# Minibinder variants against nuclear transport factor 2

The target is nuclear transport factor 2.

Target sequence: MGDKPIWEQIGSSFIQHYYQLFDNDRTQLDAIYIDASCLMWEGQQFQGKAAIVKKLSSLPFQKIQHSITAQDRQPTPHSCIISMVVGQLKADEDPIMGFHQMFLLKNINDAWVCTNDMFRLALHNFG

Starting binder sequence: SNEEEALEEYIEELEDFIRDTKRQIRRLRAKGGKMSKRDRVNLAFDEQMLEELEELLREARAIQ

Predicted starting complex, target first:
């Protein structure tokens, strides 16, 4: 048996690509989402690539770097890939913050896109 | 053996996926100057993924 299932490599490659785009120029994430995509960011929902990219571009920082601590993946019955990411980010000169993010990846028209995305900072533990 | 058959099936699946990825790269590159910004992002991803998949194929064949 080979070392890694193909869906695992696709998911791993996509997540690496996602954060490279995000950290370098998050306006390029327009290529990652589609009109049917949905983002939940800290409990607020954004529908469609235009709204999603607008939200991400409006985040109040100039520089950011994501570091991935762990990833988990599952294939789905409809040939999608669930990826759960746990990591840390440093925005500008702020203290490093933990985060969790879940991606649902699908191949549509010969391109891998994110159709569902949920993000939370790891600072919300009470309430 | 079951292990040898599973490895052969994995290699075949990997070869098929690499072939499909190469075909997609050729389609994108054929656009030349008509390539959109979205196309350029997708091409960069496909090229990165192809390199990684070809490494997996080399590793799998080395076990064979």
């Amino acid at each position: 048996m080979g070392d890694k299932p193909i869906w695992e490599q696709i998911g791993s490659s996509f997540i690496q690509h996602y954060y490279q785009l995000f950290d370098n120029d998050r306006t390029q994430l327009d290529a990652i989402y589609i009109d049917a995509s949905c983002l939940m960011w800290e409990g607020q929902q954004f529908q469609g690539k235009a709204a999603i990219v607008k939200k991400l571009s409006s985040l109040p920082f100039q520089k950011i770097q994501h570091s991935i601590t762990a990833q988990d993946r599952q294939p789905t019955p409809h040939s999608c890939i669930i990826s759960m990411v746990v990591g840390q980010l440093k925005a500008d000169e702020d203290p490093i913050m933990g985060f969790h993010q879940m991606f649902l990846l699908k191949n549509i028209n010969d391109a891998w896109v994110c159709t569902n995305d949920m993000f939370r900072l790891a600072l919300h533990n009470f309430g | 053996s079951n292990e040898e058959e599973a490895l052969e099936e994995y290699i075949e699946e990997l070869e098929d996926f690499i072939r499909d990825t190469k075909r997609q790269i050729r389609r994108l590159r054929a656009k030349g100057g008509k390539m959109s910004k979205r196309d350029r992002v997708n091409l960069a991803f496909d090229e990165q993924m192809l390199e990684e998949l070809e490494e997996l194929l080399r590793e799998a064949r080395a076990i064979q």

All structures and outcomes described here are computed predictions, and none is an experimental measurement.

## Asparagine in place of Gln24, glutamine in place of Glu52

In the starting binder, Gln24 on helix 1 lies against target Asp110 and hydrogen-bonds to its backbone. Glu52 on helix 2 hydrogen-bonds to target Gln9 and Ser13. Should asparagine and glutamine replace them, the target is predicted to be held more tightly, and this candidate becomes the running best.

Asn24 only grazes Asp110, while Gln52 keeps the glutamate's bonds and adds one to target Gln16. An amide can both donate and accept hydrogen bonds, which may suit this polar patch, but neither mutation is tested alone.

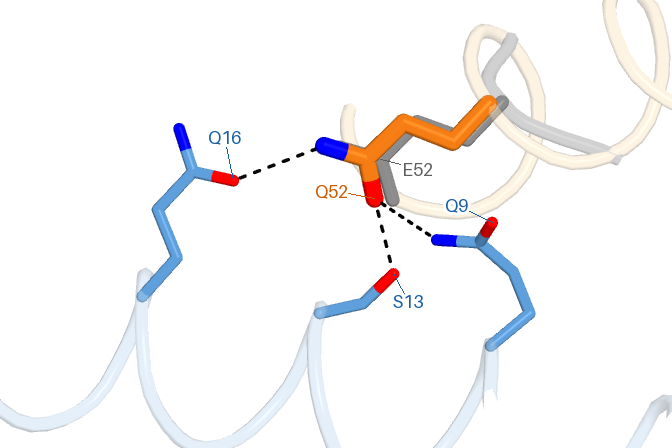
Glutamine (orange) in place of binder Glu52 (gray), with target Gln9, Ser13 and Gln16 (blue). These views use one predicted model apiece and draw its polar contacts as dashes; the text counts only contacts that most of the models share.

## Glutamate in place of Tyr10

Binder Tyr10 rests on target Lys4 and hydrogen-bonds to its backbone. Glutamate, when placed here in the running best, shifts predicted binding unfavorably and is not kept. Glu10 hardly reaches Lys4, suggesting that an opposite charge cannot make up for the tyrosine's length and ring surface.

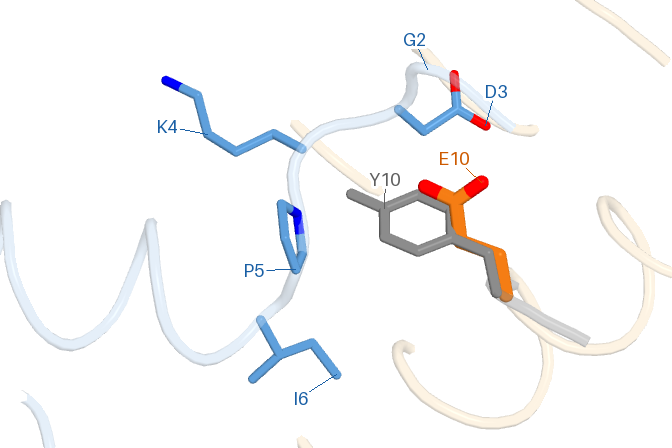
Glutamate in place of binder Tyr10, with target residues Gly2 to Ile6.

## Leucine in place of Phe45

Here leucine is examined at binder Phe45, whose ring on helix 2 sits among target Ser13, Phe14, His17 and Trp112. Predicted binding is greatly diminished, and phenylalanine stays. No reliable bound arrangement emerges. Leucine is hydrophobic too, so this aromatic pocket probably calls for a large, flat ring.

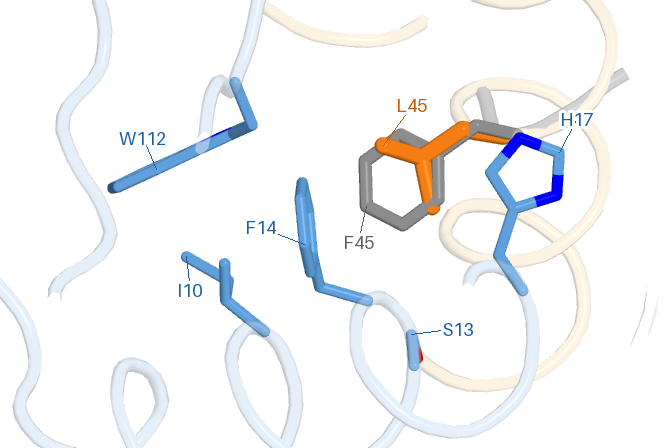
Leucine in place of binder Phe45, with target Ser13, Phe14, His17 and Trp112.

## Alanine in place of Leu56

Binder Leu56, further along helix 2, leans on target Lys4 and Gln9. Alanine at this position yields a looser predicted binder and is dropped. Ala56 scarcely meets Gln9, which now hydrogen-bonds to binder Tyr10 instead of Gln52. A methyl group seems too short to cover the carbon stems of these target side chains.

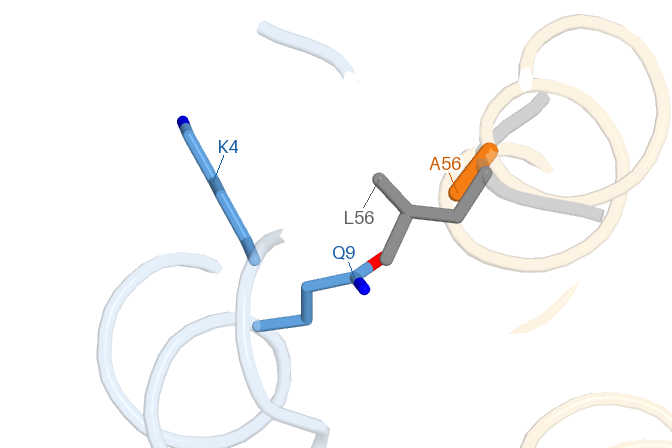
Alanine in place of binder Leu56, with target Lys4 and Gln9.

## Methionine in place of Glu13

Binder Glu13, on helix 1, lies against target Ile6. With methionine there, the candidate is predicted to bind far more loosely and is set aside. Its placement on the target is uncertain. The contacts do not explain this, since methionine would ordinarily suit a neighboring isoleucine.

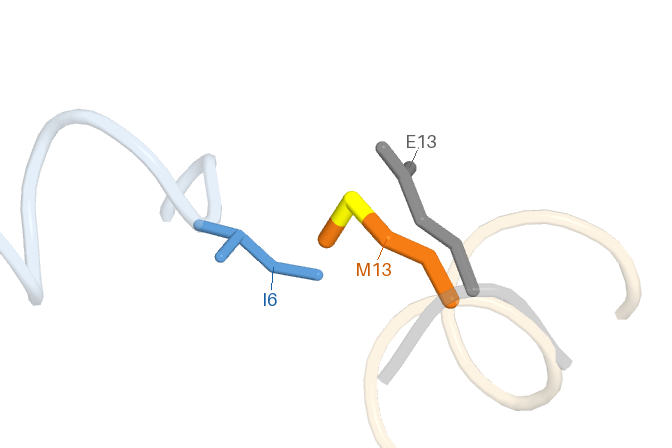
Methionine in place of binder Glu13, overlaid on the earlier pose, with target Ile6.

## Leucine in place of Gln52

Binder Gln52 hydrogen-bonds to target Gln9, Ser13 and Gln16. Should leucine be adopted, the target is expected to be held more weakly, so glutamine remains.

Leu52 still touches Gln9 but cannot form those bonds. Among other shifts, binder Phe45 loses target Trp112, while binder Arg23 gains a salt bridge to target Asp110. The lost bonds and disturbed packing probably outweigh the gains.

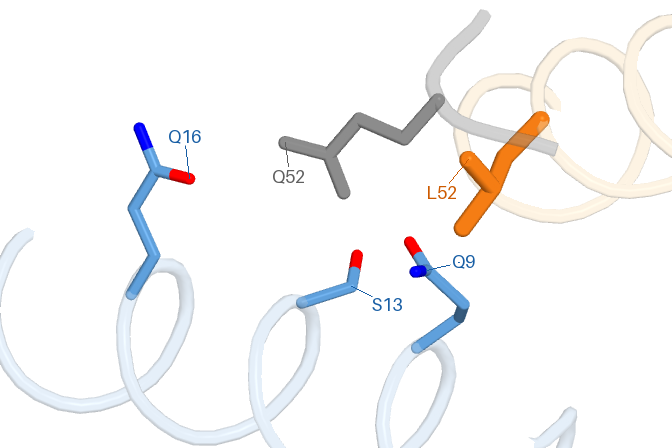
Leucine in place of binder Gln52, with target Gln9, Ser13 and Gln16.

## Alanine in place of Val41, leucine in place of Phe45

Here two mutations one helical turn apart are examined. Binder Val41 contacts target Leu21, Gln28 and Ala31, and Phe45 fills the aromatic pocket. Computed binding is sharply diminished, and neither is kept. The candidate has no dependable pose. Leu45 alone already has this effect, so the cost of Ala41 is unknown.

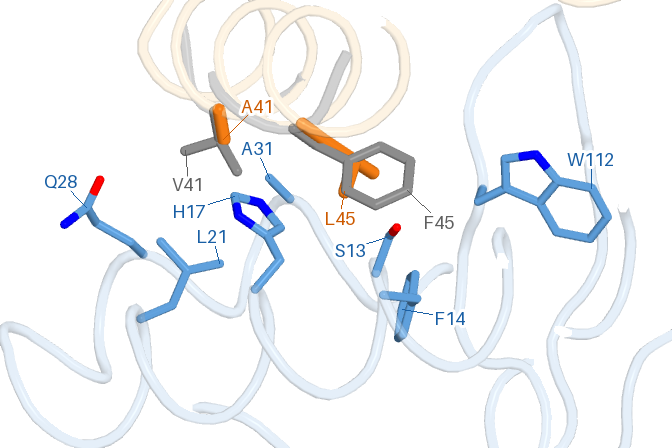
Alanine and leucine in place of binder Val41 and Phe45, overlaid on the earlier pose, with target Phe14, His17, Leu21, Ala31 and Trp112.

## Lysine in place of Arg27

Binder Arg27, on helix 1, only brushes target Asp110. Lysine yields a binder predicted to be about equivalent to the running best, which retains arginine. Lys27 forms a salt bridge with Asp110, but such pairs may add little where water competes for both charges.

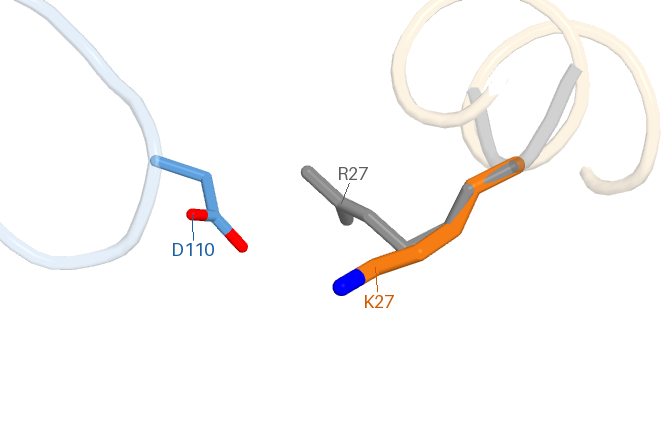
Lysine in place of binder Arg27, with target Asp110.

## Glutamine in place of Glu13

This mutation removes the charge of binder Glu13, beside target Ile6, while preserving its size. The candidate is modelled as binding more loosely and is not carried forward. Gln13 makes only marginal contact with Ile6. Since methionine also loses ground, the negative charge may matter, although no charged partner on the target is evident.

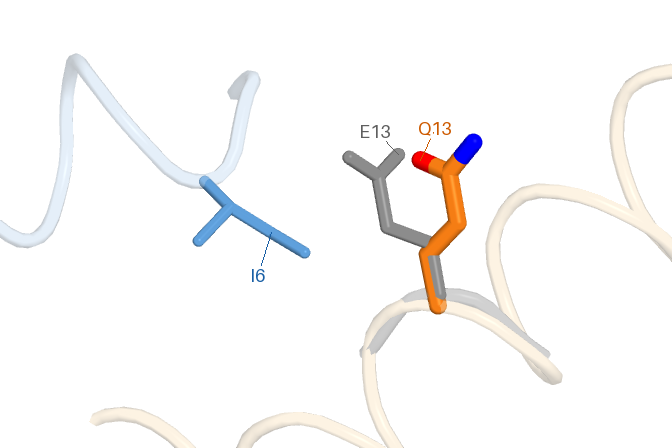
Glutamine in place of binder Glu13, with target Ile6.

## Arginine in place of Gln48

Binder Gln48, on helix 2, hydrogen-bonds to the backbone of target Ser13. Should arginine be adopted, the predicted hold on the target is much weaker, so the running best stands. Arg48 bonds to target Gln20 instead. The long, charged side chain may be unable to settle close to Ser13.

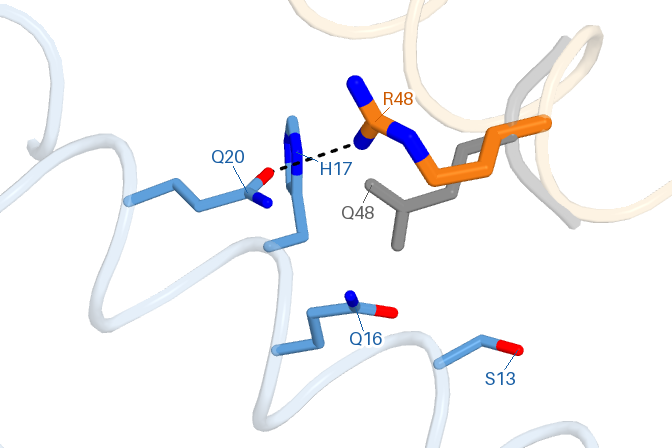
Arginine in place of binder Gln48, with target Ser13, Gln16, His17 and Gln20.

## Alanine in place of Glu8, glutamate in place of Phe17, phenylalanine in place of Gln48

Binder Glu8 has no lasting target contact, Phe17 covers target Ile6 and Ile10, and Gln48 bonds to the backbone of target Ser13. The three mutations, when placed in the running best, shift predicted binding favorably, and all are carried forward.

Ala8 stays out of the interface, Glu17 touches only Ile6, and Phe48 lies across target Ser13 and Gln16. Binder Glu13, Met49 and Gln52 each give up an interaction. The new ring's packing plausibly offsets these losses, but the credit cannot be assigned to one mutation.

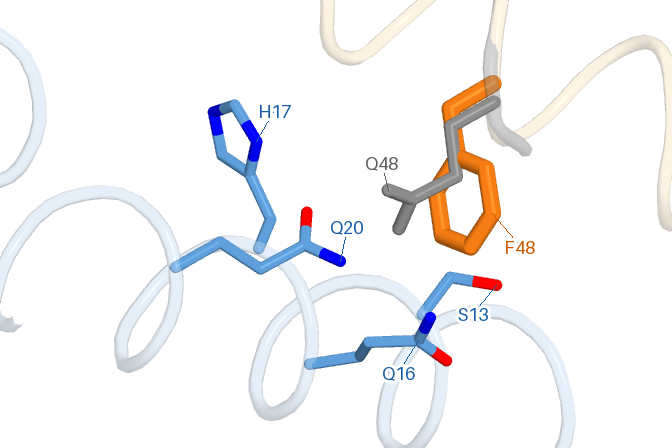
Phenylalanine in place of binder Gln48, with target Ser13, Gln16, His17 and Gln20.

## Glycine in place of Leu14, lysine in place of Arg38, glutamate in place of Leu56

Here mutations on both helices are examined. Binder Leu14 contacts target Ile6, Arg38 hydrogen-bonds to the backbone of target Asp30, Ala31 and Tyr33, and Leu56 meets target Lys4 and Gln9. Predicted binding is greatly diminished, and the set is discarded.

The binder adopts a different pose, with Lys38 bonded to the backbone of target Asp110 and neither Gly14 nor Glu56 in steady contact. Losing the leucines' packing and the arginine's branched hydrogen bonding could each contribute.

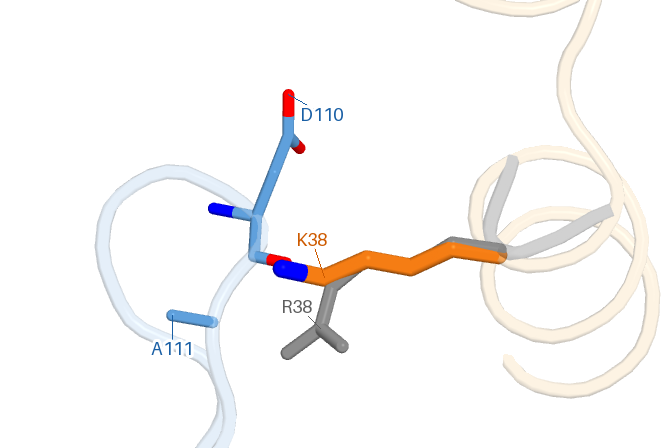
Lysine in place of binder Arg38, with the old binder overlaid on the new pose beside target Asp110 and Ala111.

## Histidine in place of Phe45

Binder Phe45 still nestles among target Ser13, Phe14, His17 and Trp112. Histidine yields a far looser predicted binder and is rejected. The complex cannot be modelled with confidence. Taken with the leucine result, this suggests that the pocket needs a ring that is both large and nonpolar.

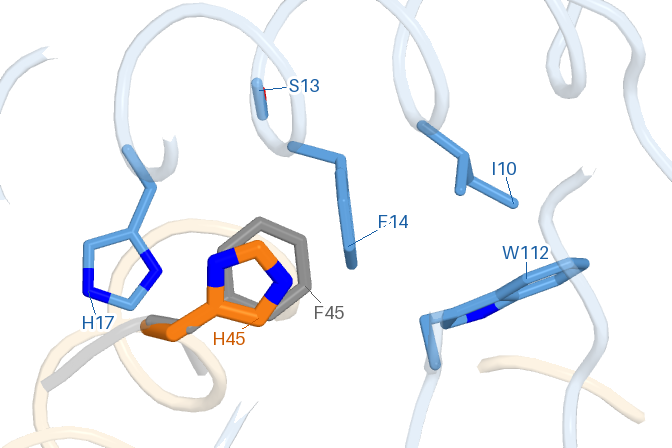
Histidine in place of binder Phe45, with target Ser13, Phe14, His17 and Trp112.

## Glycine in place of Glu17, phenylalanine in place of Lys37

Binder Glu17 touches target Ile6, whereas Lys37, early in helix 2, has no consistent partner. With glycine and phenylalanine there, the candidate is expected to bind much more loosely and is not retained. No convincing pose is found. Glycine may remove packing and destabilize helix 1, though an effect of Phe37 cannot be excluded.

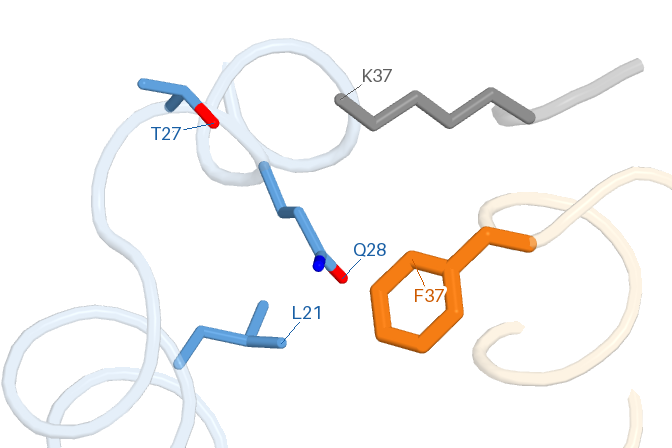
Phenylalanine in place of binder Lys37, with target Leu21, Thr27 and Gln28.

## Asparagine in place of Val41

Binder Val41 sits against target Leu21, Gln28 and Ala31. Should asparagine be adopted, the target is predicted to be held more weakly, so valine stays. The binder changes pose, bringing Asn41 against target Ile6 and Ile10. A polar amide is probably a poor match for the largely nonpolar patch that valine occupies.

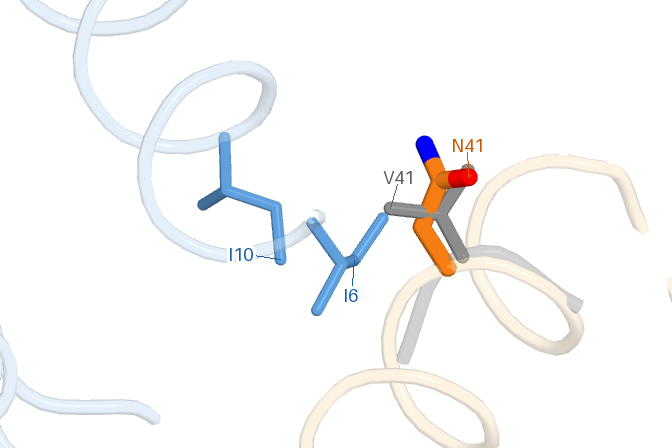
Asparagine in place of binder Val41, with the old binder overlaid on the new pose beside target Ile6 and Ile10.

## Arginine in place of Leu14, glutamine in place of Lys37

Binder Leu14 rests on target Ile6, and Lys37 makes no stable contact. These mutations, when placed in the running best, shift computed binding very unfavorably and are dropped. The binder's position becomes uncertain. A charge beside Ile6 is the likelier cause, although the pair does not isolate it.

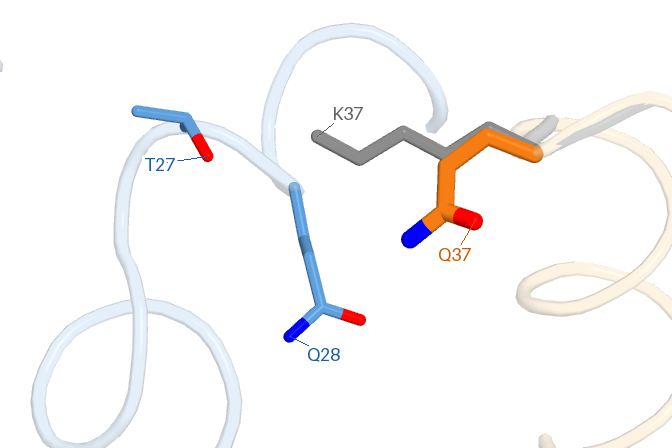
Glutamine in place of binder Lys37, overlaid on the earlier pose, with target Thr27 and Gln28.

## Leucine in place of Met49

Here leucine is examined at binder Met49, which contacts target Ile10 from helix 2. Predicted binding is enhanced, and the mutation is kept. Leu49 retains Ile10 and also reaches target Gln9. Its branched, less flexible side chain may fit this surface more snugly.

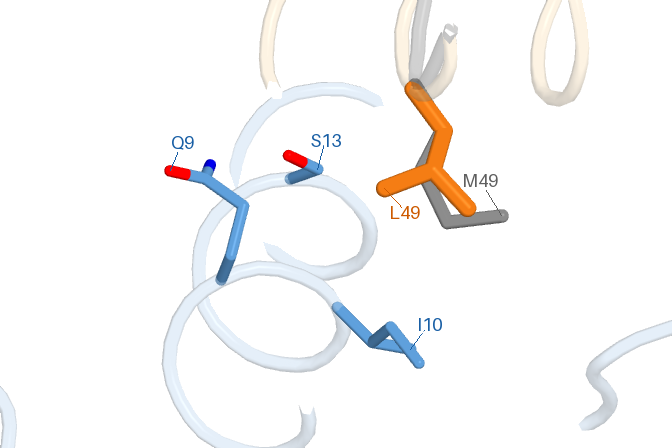
Leucine in place of binder Met49, with target Gln9, Ile10 and Ser13.

## The final design and what the target favors

The Leu49 candidate is the best overall and is predicted to bind far better than the start. It also carries Ala8, Glu17, Asn24, Phe48 and Gln52.

Final binder sequence: SNEEEALAEYIEELEDEIRDTKRNIRRLRAKGGKMSKRDRVNLAFDEFLLEQLEELLREARAIQ

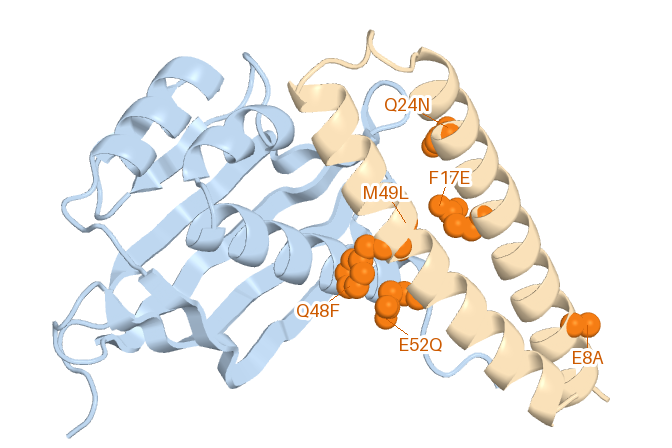
The final complex, with the target pale blue, the binder pale orange and side chains that differ from the start as orange spheres.

The predictions favor a nonpolar face on binder helix 2, centered on Phe45 against target Phe14, His17 and Trp112. Around it they prefer valine at 41 against target Leu21 and Ala31, leucine at 49 against Gln9 and Ile10, and leucine at 56 against Lys4 and Gln9. Glutamine is preferred to leucine at 52, although in the final complex it only packs against target Gln9. Binder Phe48 and the backbone-bonding Arg38 also appear useful, on the evidence of combined mutations only.

On helix 1, the predictions favor Tyr10 against target Lys4, glutamate at 13, and probably Leu14 against target Ile6. They disfavor smaller or more polar side chains at 45, asparagine at 41, arginine at 48 and alanine at 56, and they hint against glycine in helix 1. An added salt bridge to target Asp110 brings no evident predicted gain.